An antibody Fv against a UPF0235 protein from Microvenator marinus

The starting design is an antibody Fv that sits across a helix and neighboring strands of UPF0235 protein FRD01_16450 from Microvenator marinus.

Target: MSVFEAKDGGTLIRVYAAPRASKEAVIGEFDGMLKVAVKAPPVDGAANKAFEKFLGKKLGSPVTLVSGASGRRKVFWVEMDPEDVAARLA

Starting design: VH: DVQLVESGGGLVQPGGSRKLSCAASGFTFSSYDMHWVRQAPEMGLEWVAYISSDGSKKYYGDTVKGRFTISRDNPKNTLFLQMTSLRSEDTAMYYCARGRRIAPNLYSPMNYWGQGTSVTVSS VL: NIMLTQSPSSLAVSAGERVTMSCKSTQSVLYTFFALNLLAWYQQKPGQSPKLLIYWASWRRSGVPDRFTGSGSGTDFTLTINSVQPEDLAVYYCHQTYSGFTFGGGTKLEIK

A model of the two together, with the target as the first chain:
């Protein structure tokens, strides 16, 4: 199962969230999701905004959380073609 | 609009040489990898050669390795295939095609193709 | 080298019928970092150059009709046309970019 899905002219990214990490990074596939680490603590809102900011910076485009606000299994959306998403995250 | 236009085909004798060209337009040529793919009459597609966007990596199919050389002139938006020691089994339509290396060991498929140029190797 | 075997080699159907064709690889084509199967499908209509229909096994390229569906993973892949149209007359090729750049032998689709 791919970590990406096409939606509404953009790309959904299935993320396994790893907050409170020493480094911010895209780690790779875990359980059908893309494991992403951020430094922010796993406090609601703070971690989600940190993921949006990190992914947005990595992709060069605004990233929106679309599900999983309170869990480790999150889905984000970005208005980018999936090959460009893969290129920026690889 | 992305366009790829091959030229330089024609009739050639066995053992001969021929250089094919592919003129690219409608995209930043130097940002993309390129391929040559051929198709013998009434046959399937055979990948021939690959060149990276900066020309630093080149790969060849086993049937042409040592005889064909892929190259590119990025300022002129042109891809080349130098063919030598031609054989009758090299008779085919030759296509250039645009690819992309997304990351090390992650290559996209060829998303734009030219119309092809025909090479006939006959004695 | 990864070999791709397509079946059947040819078939003929009536317009409106459902068509399924197979592509099997000798090795997995899974790119693990993103869990992407690096398998594509091309359509080649008579007298034309190939056109990319589907990449990463199941992703339709923009502009490809949704009657075309790619599925499968690892080594076994399927292209399905759920209501064949007369303009779908073509040879269909699978293609992998995991190791090298090999094509399958093609499946020729004819419309009765």

Binder residues carry H: or L: for the heavy or light chain, and unprefixed residues belong to the target. Numbering runs sequentially along each chain, following no antibody scheme. All structures and effects on binding here come from computation, with nothing measured.

In CDR-H3, H:Arg100 forms a salt bridge with Asp84, and H:Ile102 lies against Glu83, Ala86 and Ala87 on the helix. CDR-L1 presents L:Phe33, L:Phe34 and L:Leu36 to the strands and the helix end, while L:Trp56 and L:Trp59 of CDR-L2 meet around Pro82. Each mutant is built from, and compared with, the best design so far, called the reference.

1. L:W59F shrinks a tryptophan that covers Phe4, Glu5, Ala6 and Pro82. The mutant ranks about level with the reference, which stays. Phenylalanine gives up Ala6 and picks up Ser2, apparently an even trade.

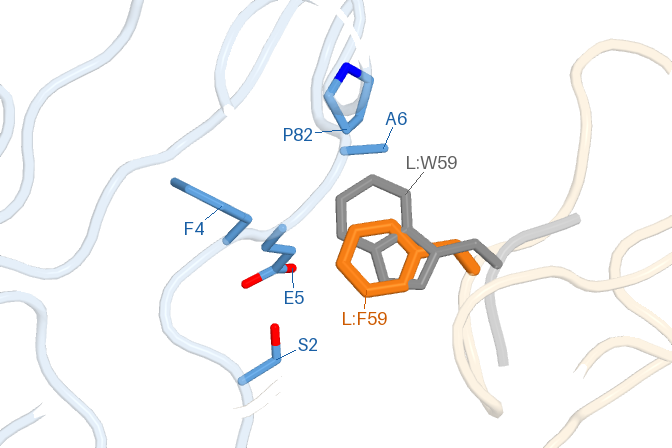
L:W59F beside Ser2, Phe4, Glu5, Ala6 and Pro82, with the old side chain gray, the new one orange and target residues blue. The close-ups each come from a single predicted structure, whose polar contacts are dashed; a bond that most other predictions lack is treated as absent in the text.

2. L:L36Y replaces a CDR-L1 leucine resting on Phe4. The result is far inferior by the score. No reliable pose emerges, so the cause is uncertain, but a long, rigid ring may not fit where leucine does.

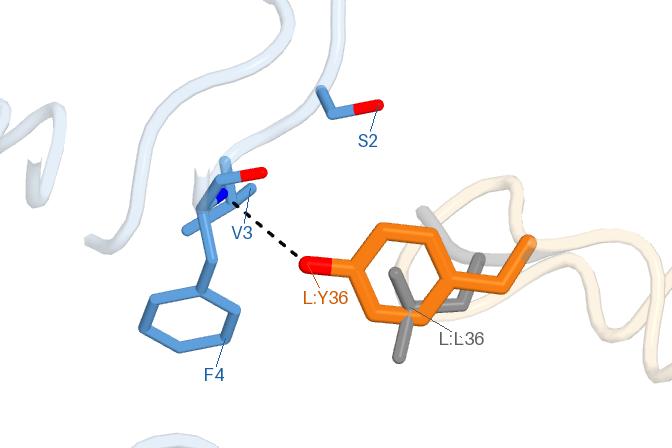
L:L36Y near Ser2, Val3 and Phe4.

3. H:L106F changes a CDR-H3 leucine with no consistent target contact, and L:A35N changes an alanine that grazes Met1, Ser2 and Glu29. This mutant ranks better and becomes the reference. H:Phe106 reaches Ala86, L:Asn35 lies against Glu29, and L:Phe33 adds Ala90. Extra nonpolar coverage of the helix plausibly helps, though the two replacements cannot be separated here.

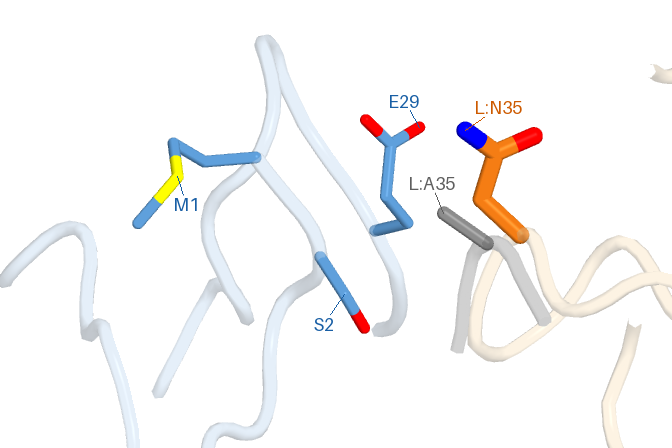
L:A35N with Met1, Ser2 and Glu29.

4. H:S108Y puts a large ring in place of a CDR-H3 serine that only brushes Glu83. The change is computed to be strongly unfavorable, and the complex cannot be modelled with confidence. Tyrosine may crowd the interface or disturb the loop's shape.

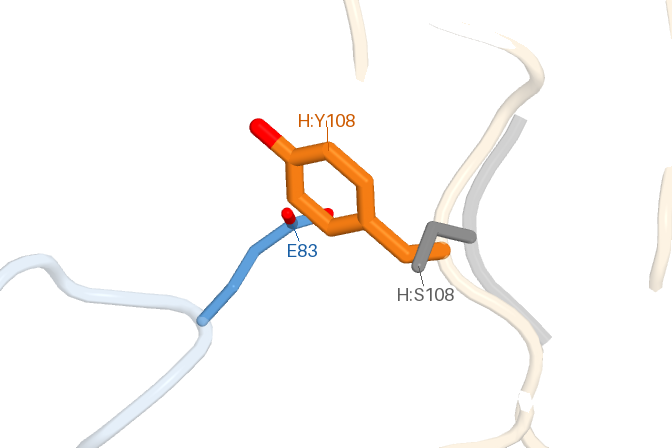
H:S108Y near Glu83, overlaid on the reference pose.

5. H:P109A removes a proline in faint contact with Glu83, while L:N35A restores alanine beside Glu29. The pair is superior by the score and is carried forward. H:Ala109 has no lasting contact, and L:Ala35 still meets Glu29, so the asparagine appears dispensable. The contacts do not explain the gain, though losing proline might let CDR-H3 settle differently.

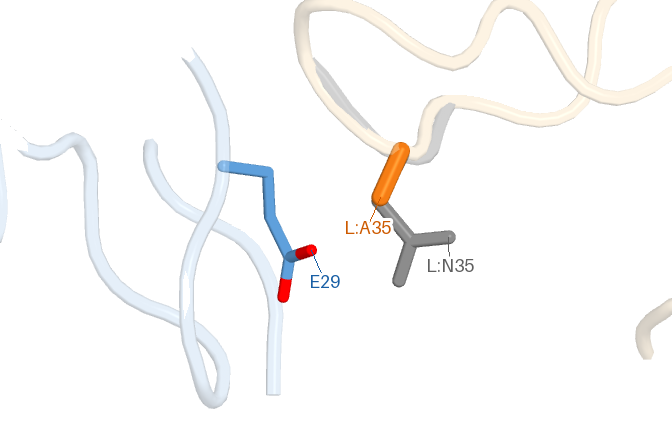
L:N35A next to Glu29.

6. H:S108G strips the serine near Glu83 of its side chain, and L:F34I replaces a ring nestled among Val3, Phe4, Leu34, Ala86, Leu89 and Ala90. The mutant ranks far worse and has no dependable pose. Glycine could loosen the loop, or isoleucine could fill the hydrophobic pocket poorly.

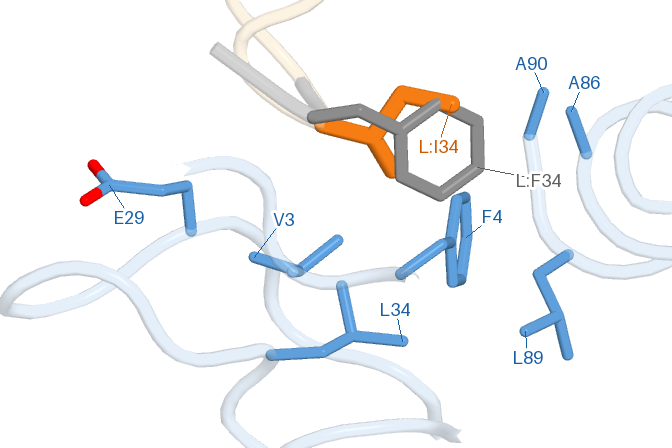
L:F34I among Val3, Phe4, Leu34, Ala86, Leu89 and Ala90.

7. L:F33Y adds a hydroxyl to a ring lying on Val26, Ile27, Gly28 and Ala90, at a position whose backbone hydrogen-bonds to that of Glu29. The replacement is computed to be unfavorable. Tyrosine keeps all these contacts and adds hydrogen bonds to the backbones of Val26 and Leu89. Those bonds may not repay the cost of pulling the hydroxyl out of water.

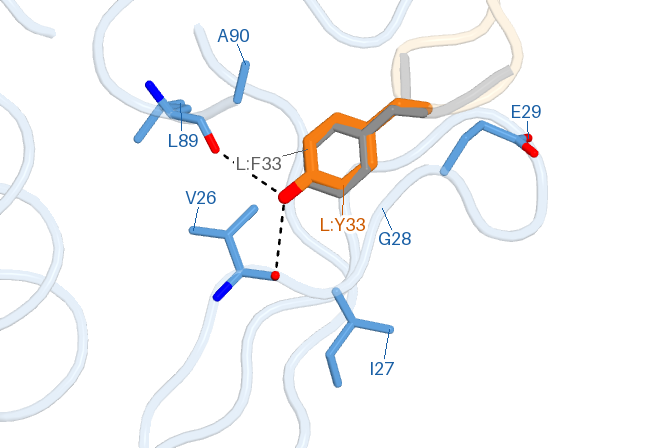
L:F33Y with Val26, Ile27, Gly28, Glu29, Leu89 and Ala90.

8. L:F34V puts a short, branched side chain in the pocket that phenylalanine fills between the strands and the helix. It ranks much worse. Valine retains only Phe4 and Ala90, and although H:Ala103 and H:Phe106 now touch Ala90, they seem unable to compensate for an underfilled pocket. This single replacement shows that the ring matters to the prediction.

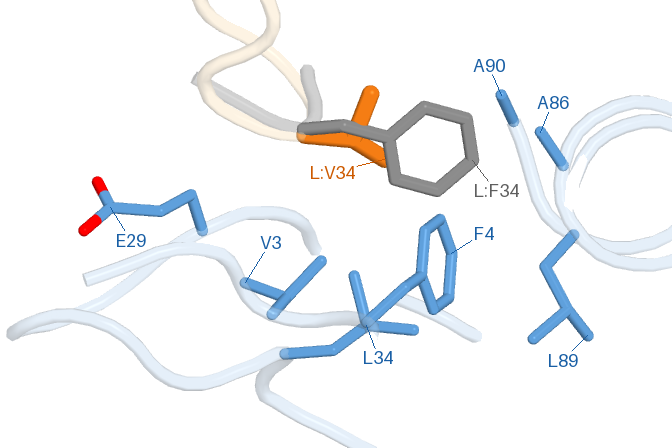
L:F34V amid Val3, Phe4, Leu34, Ala86, Leu89 and Ala90.

9. L:F33T exchanges the ring over Val26, Ile27, Gly28 and Ala90 for a small polar side chain. By the score, the mutant is greatly inferior. The backbone bond to Glu29 survives, but all the packing disappears. Together with the tyrosine result, this suggests that the surface suits a broad, wholly nonpolar ring.

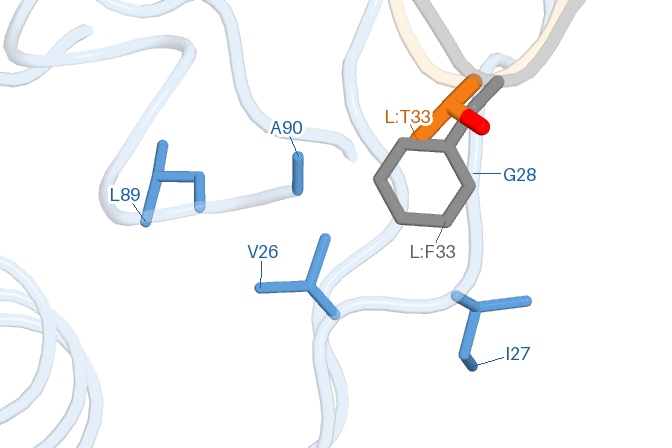
L:F33T alongside Val26, Ile27, Gly28, Leu89 and Ala90.

10. L:L36P replaces the leucine on Phe4, and L:W59R replaces the tryptophan spanning Phe4, Glu5, Ala6 and Pro82. The combination is computed to be highly unfavorable, leaving the pose uncertain. Proline may distort CDR-L1, and arginine brings charge to a largely nonpolar patch, so either could be responsible.

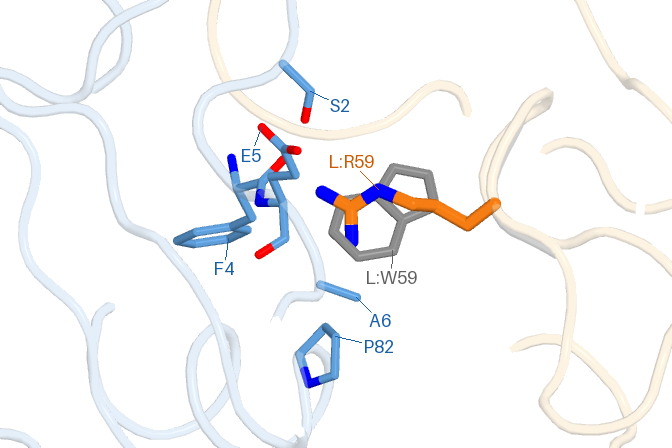
L:W59R by Ser2, Phe4, Glu5, Ala6 and Pro82, superimposed on the reference pose.

11. H:F106D swaps the ring on Ala86 for a carboxylate, while L:F33Y again alters the ring over Val26 to Gly28. This mutant ranks far worse, with no trustworthy pose. The drop exceeds that for L:F33Y alone, which implicates aspartate, perhaps because it brings negative charge toward a helix already bearing Glu83 and Asp84.

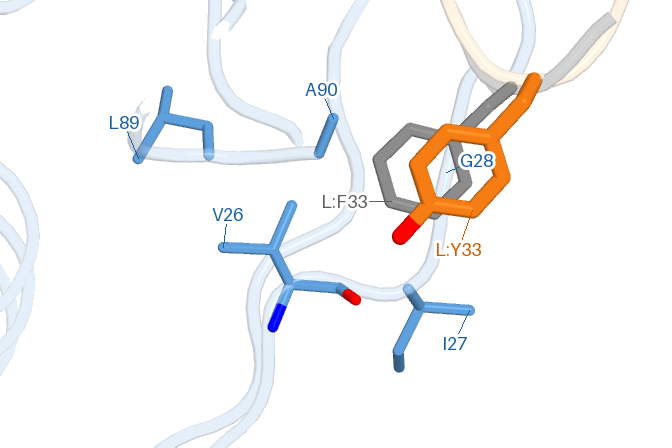
L:F33Y near Val26, Ile27, Gly28, Leu89 and Ala90, placed on the reference pose.

12. L:W59F returns on the current reference, where tryptophan still covers Phe4, Glu5, Ala6 and Pro82. This time it ranks better and is kept. Phenylalanine touches Ser2, Phe4 and Pro82, which does not readily explain the gain. Since the first attempt the reference has acquired H:L106F and H:P109A, so the effect may depend on that background, or reflect variation between predictions.

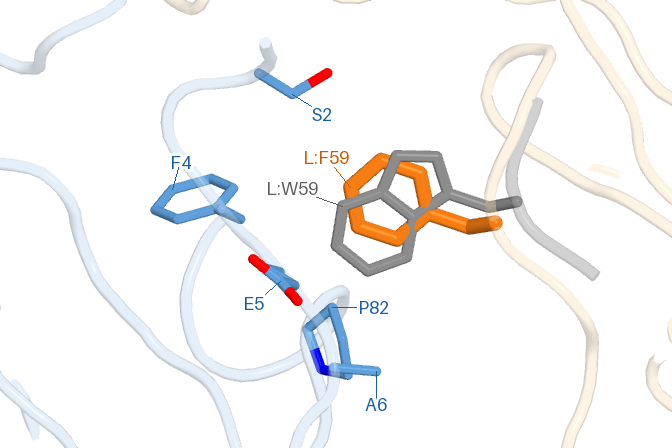
L:W59F with Ser2, Phe4, Glu5, Ala6 and Pro82.

13. L:F34E introduces an acid at the pocket lined by Val3, Leu34 and Leu89, and L:F59M replaces the ring on Ser2, Phe4 and Pro82. The outcome is far inferior by the score, and no convincing pose is found. Burying a charge is the likelier problem, although methionine's share is unknown.

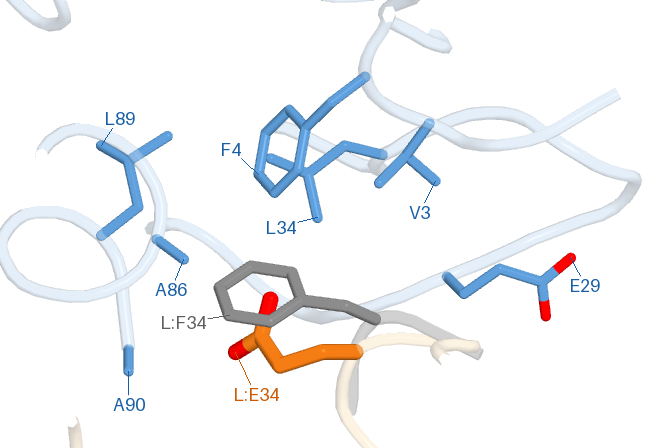
L:F34E among Val3, Phe4, Leu34, Ala86, Leu89 and Ala90, laid onto the reference pose.

14. L:F34L trades the same pocket's ring for leucine, and L:A35N changes the alanine against Glu29. Together they rank much worse. L:Leu34 keeps Phe4, Ala86 and Ala90 but loses Val3, Leu34 and Leu89, while L:Asn35 still meets Glu29. Because asparagine was tolerated earlier, incomplete filling of the pocket is the more probable cause.

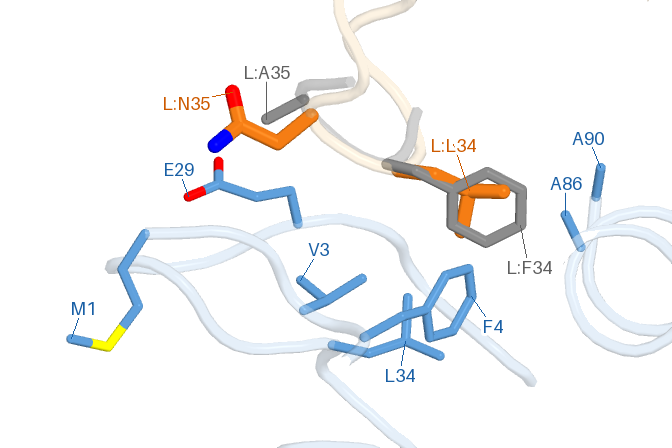
L:F34L and L:A35N with Val3, Phe4, Glu29, Leu34, Ala86 and Ala90.

15. H:R100K changes the salt-bridge partner of Asp84, and H:F106Y adds a hydroxyl to the ring on Ala86. The pair is computed to be unfavorable. Lysine preserves the salt bridge, but H:Tyr106 makes no stable contact and H:Ile102 loses Glu83. Looser packing along the helix may be the reason, with either replacement contributing.

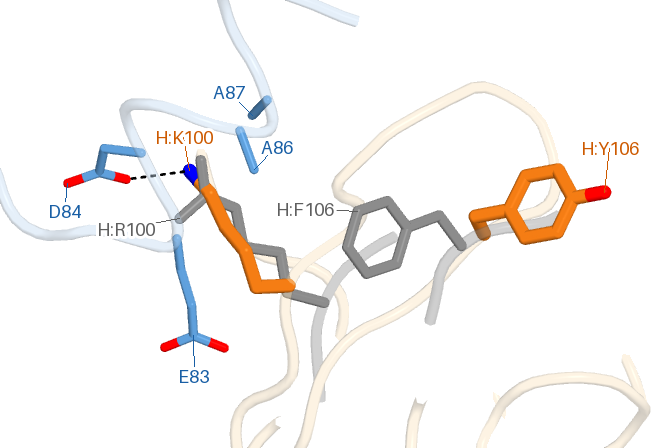
H:R100K and H:F106Y beside Glu83, Asp84, Ala86 and Ala87.

The best design overall is mutant 12, which carries H:L106F, H:P109A and L:W59F. It ranks far better than the start, and its interface is predicted with confidence.

Final design: VH: DVQLVESGGGLVQPGGSRKLSCAASGFTFSSYDMHWVRQAPEMGLEWVAYISSDGSKKYYGDTVKGRFTISRDNPKNTLFLQMTSLRSEDTAMYYCARGRRIAPNFYSAMNYWGQGTSVTVSS VL: NIMLTQSPSSLAVSAGERVTMSCKSTQSVLYTFFALNLLAWYQQKPGQSPKLLIYWASFRRSGVPDRFTGSGSGTDFTLTINSVQPEDLAVYYCHQTYSGFTFGGGTKLEIK

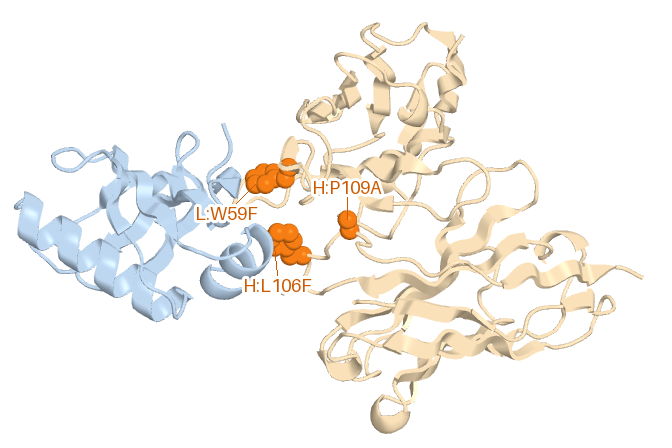
The final complex, with the target pale blue, the binder pale orange and side chains that differ from the start as orange spheres.

The predictions favor two phenylalanines in CDR-L1. L:Phe34 fills the hydrophobic pocket between strands and helix, while L:Phe33 covers Val26 to Gly28 and pairs its backbone with Glu29. Beside them, alanine suffices at L:35, and leucine at L:36 and phenylalanine at L:59 suit the patch around Phe4.

Along the helix, the favored arrangement pairs H:Arg100 with Asp84 and supplies nonpolar packing from H:Ile102, H:Phe106 and L:Trp56, with framework L:Tyr55 against Glu83. Of these, H:Ile102, L:Tyr55 and L:Trp56 are never varied, so their importance is inferred from contacts alone.

The clearest things to avoid are a smaller side chain at L:33 or L:34, and tyrosine at L:33, L:36 or H:108. Charged residues on the nonpolar patches also look costly, though they appear only in paired replacements. At this site, the predictions reward well-fitted nonpolar rings more than added hydrogen bonds.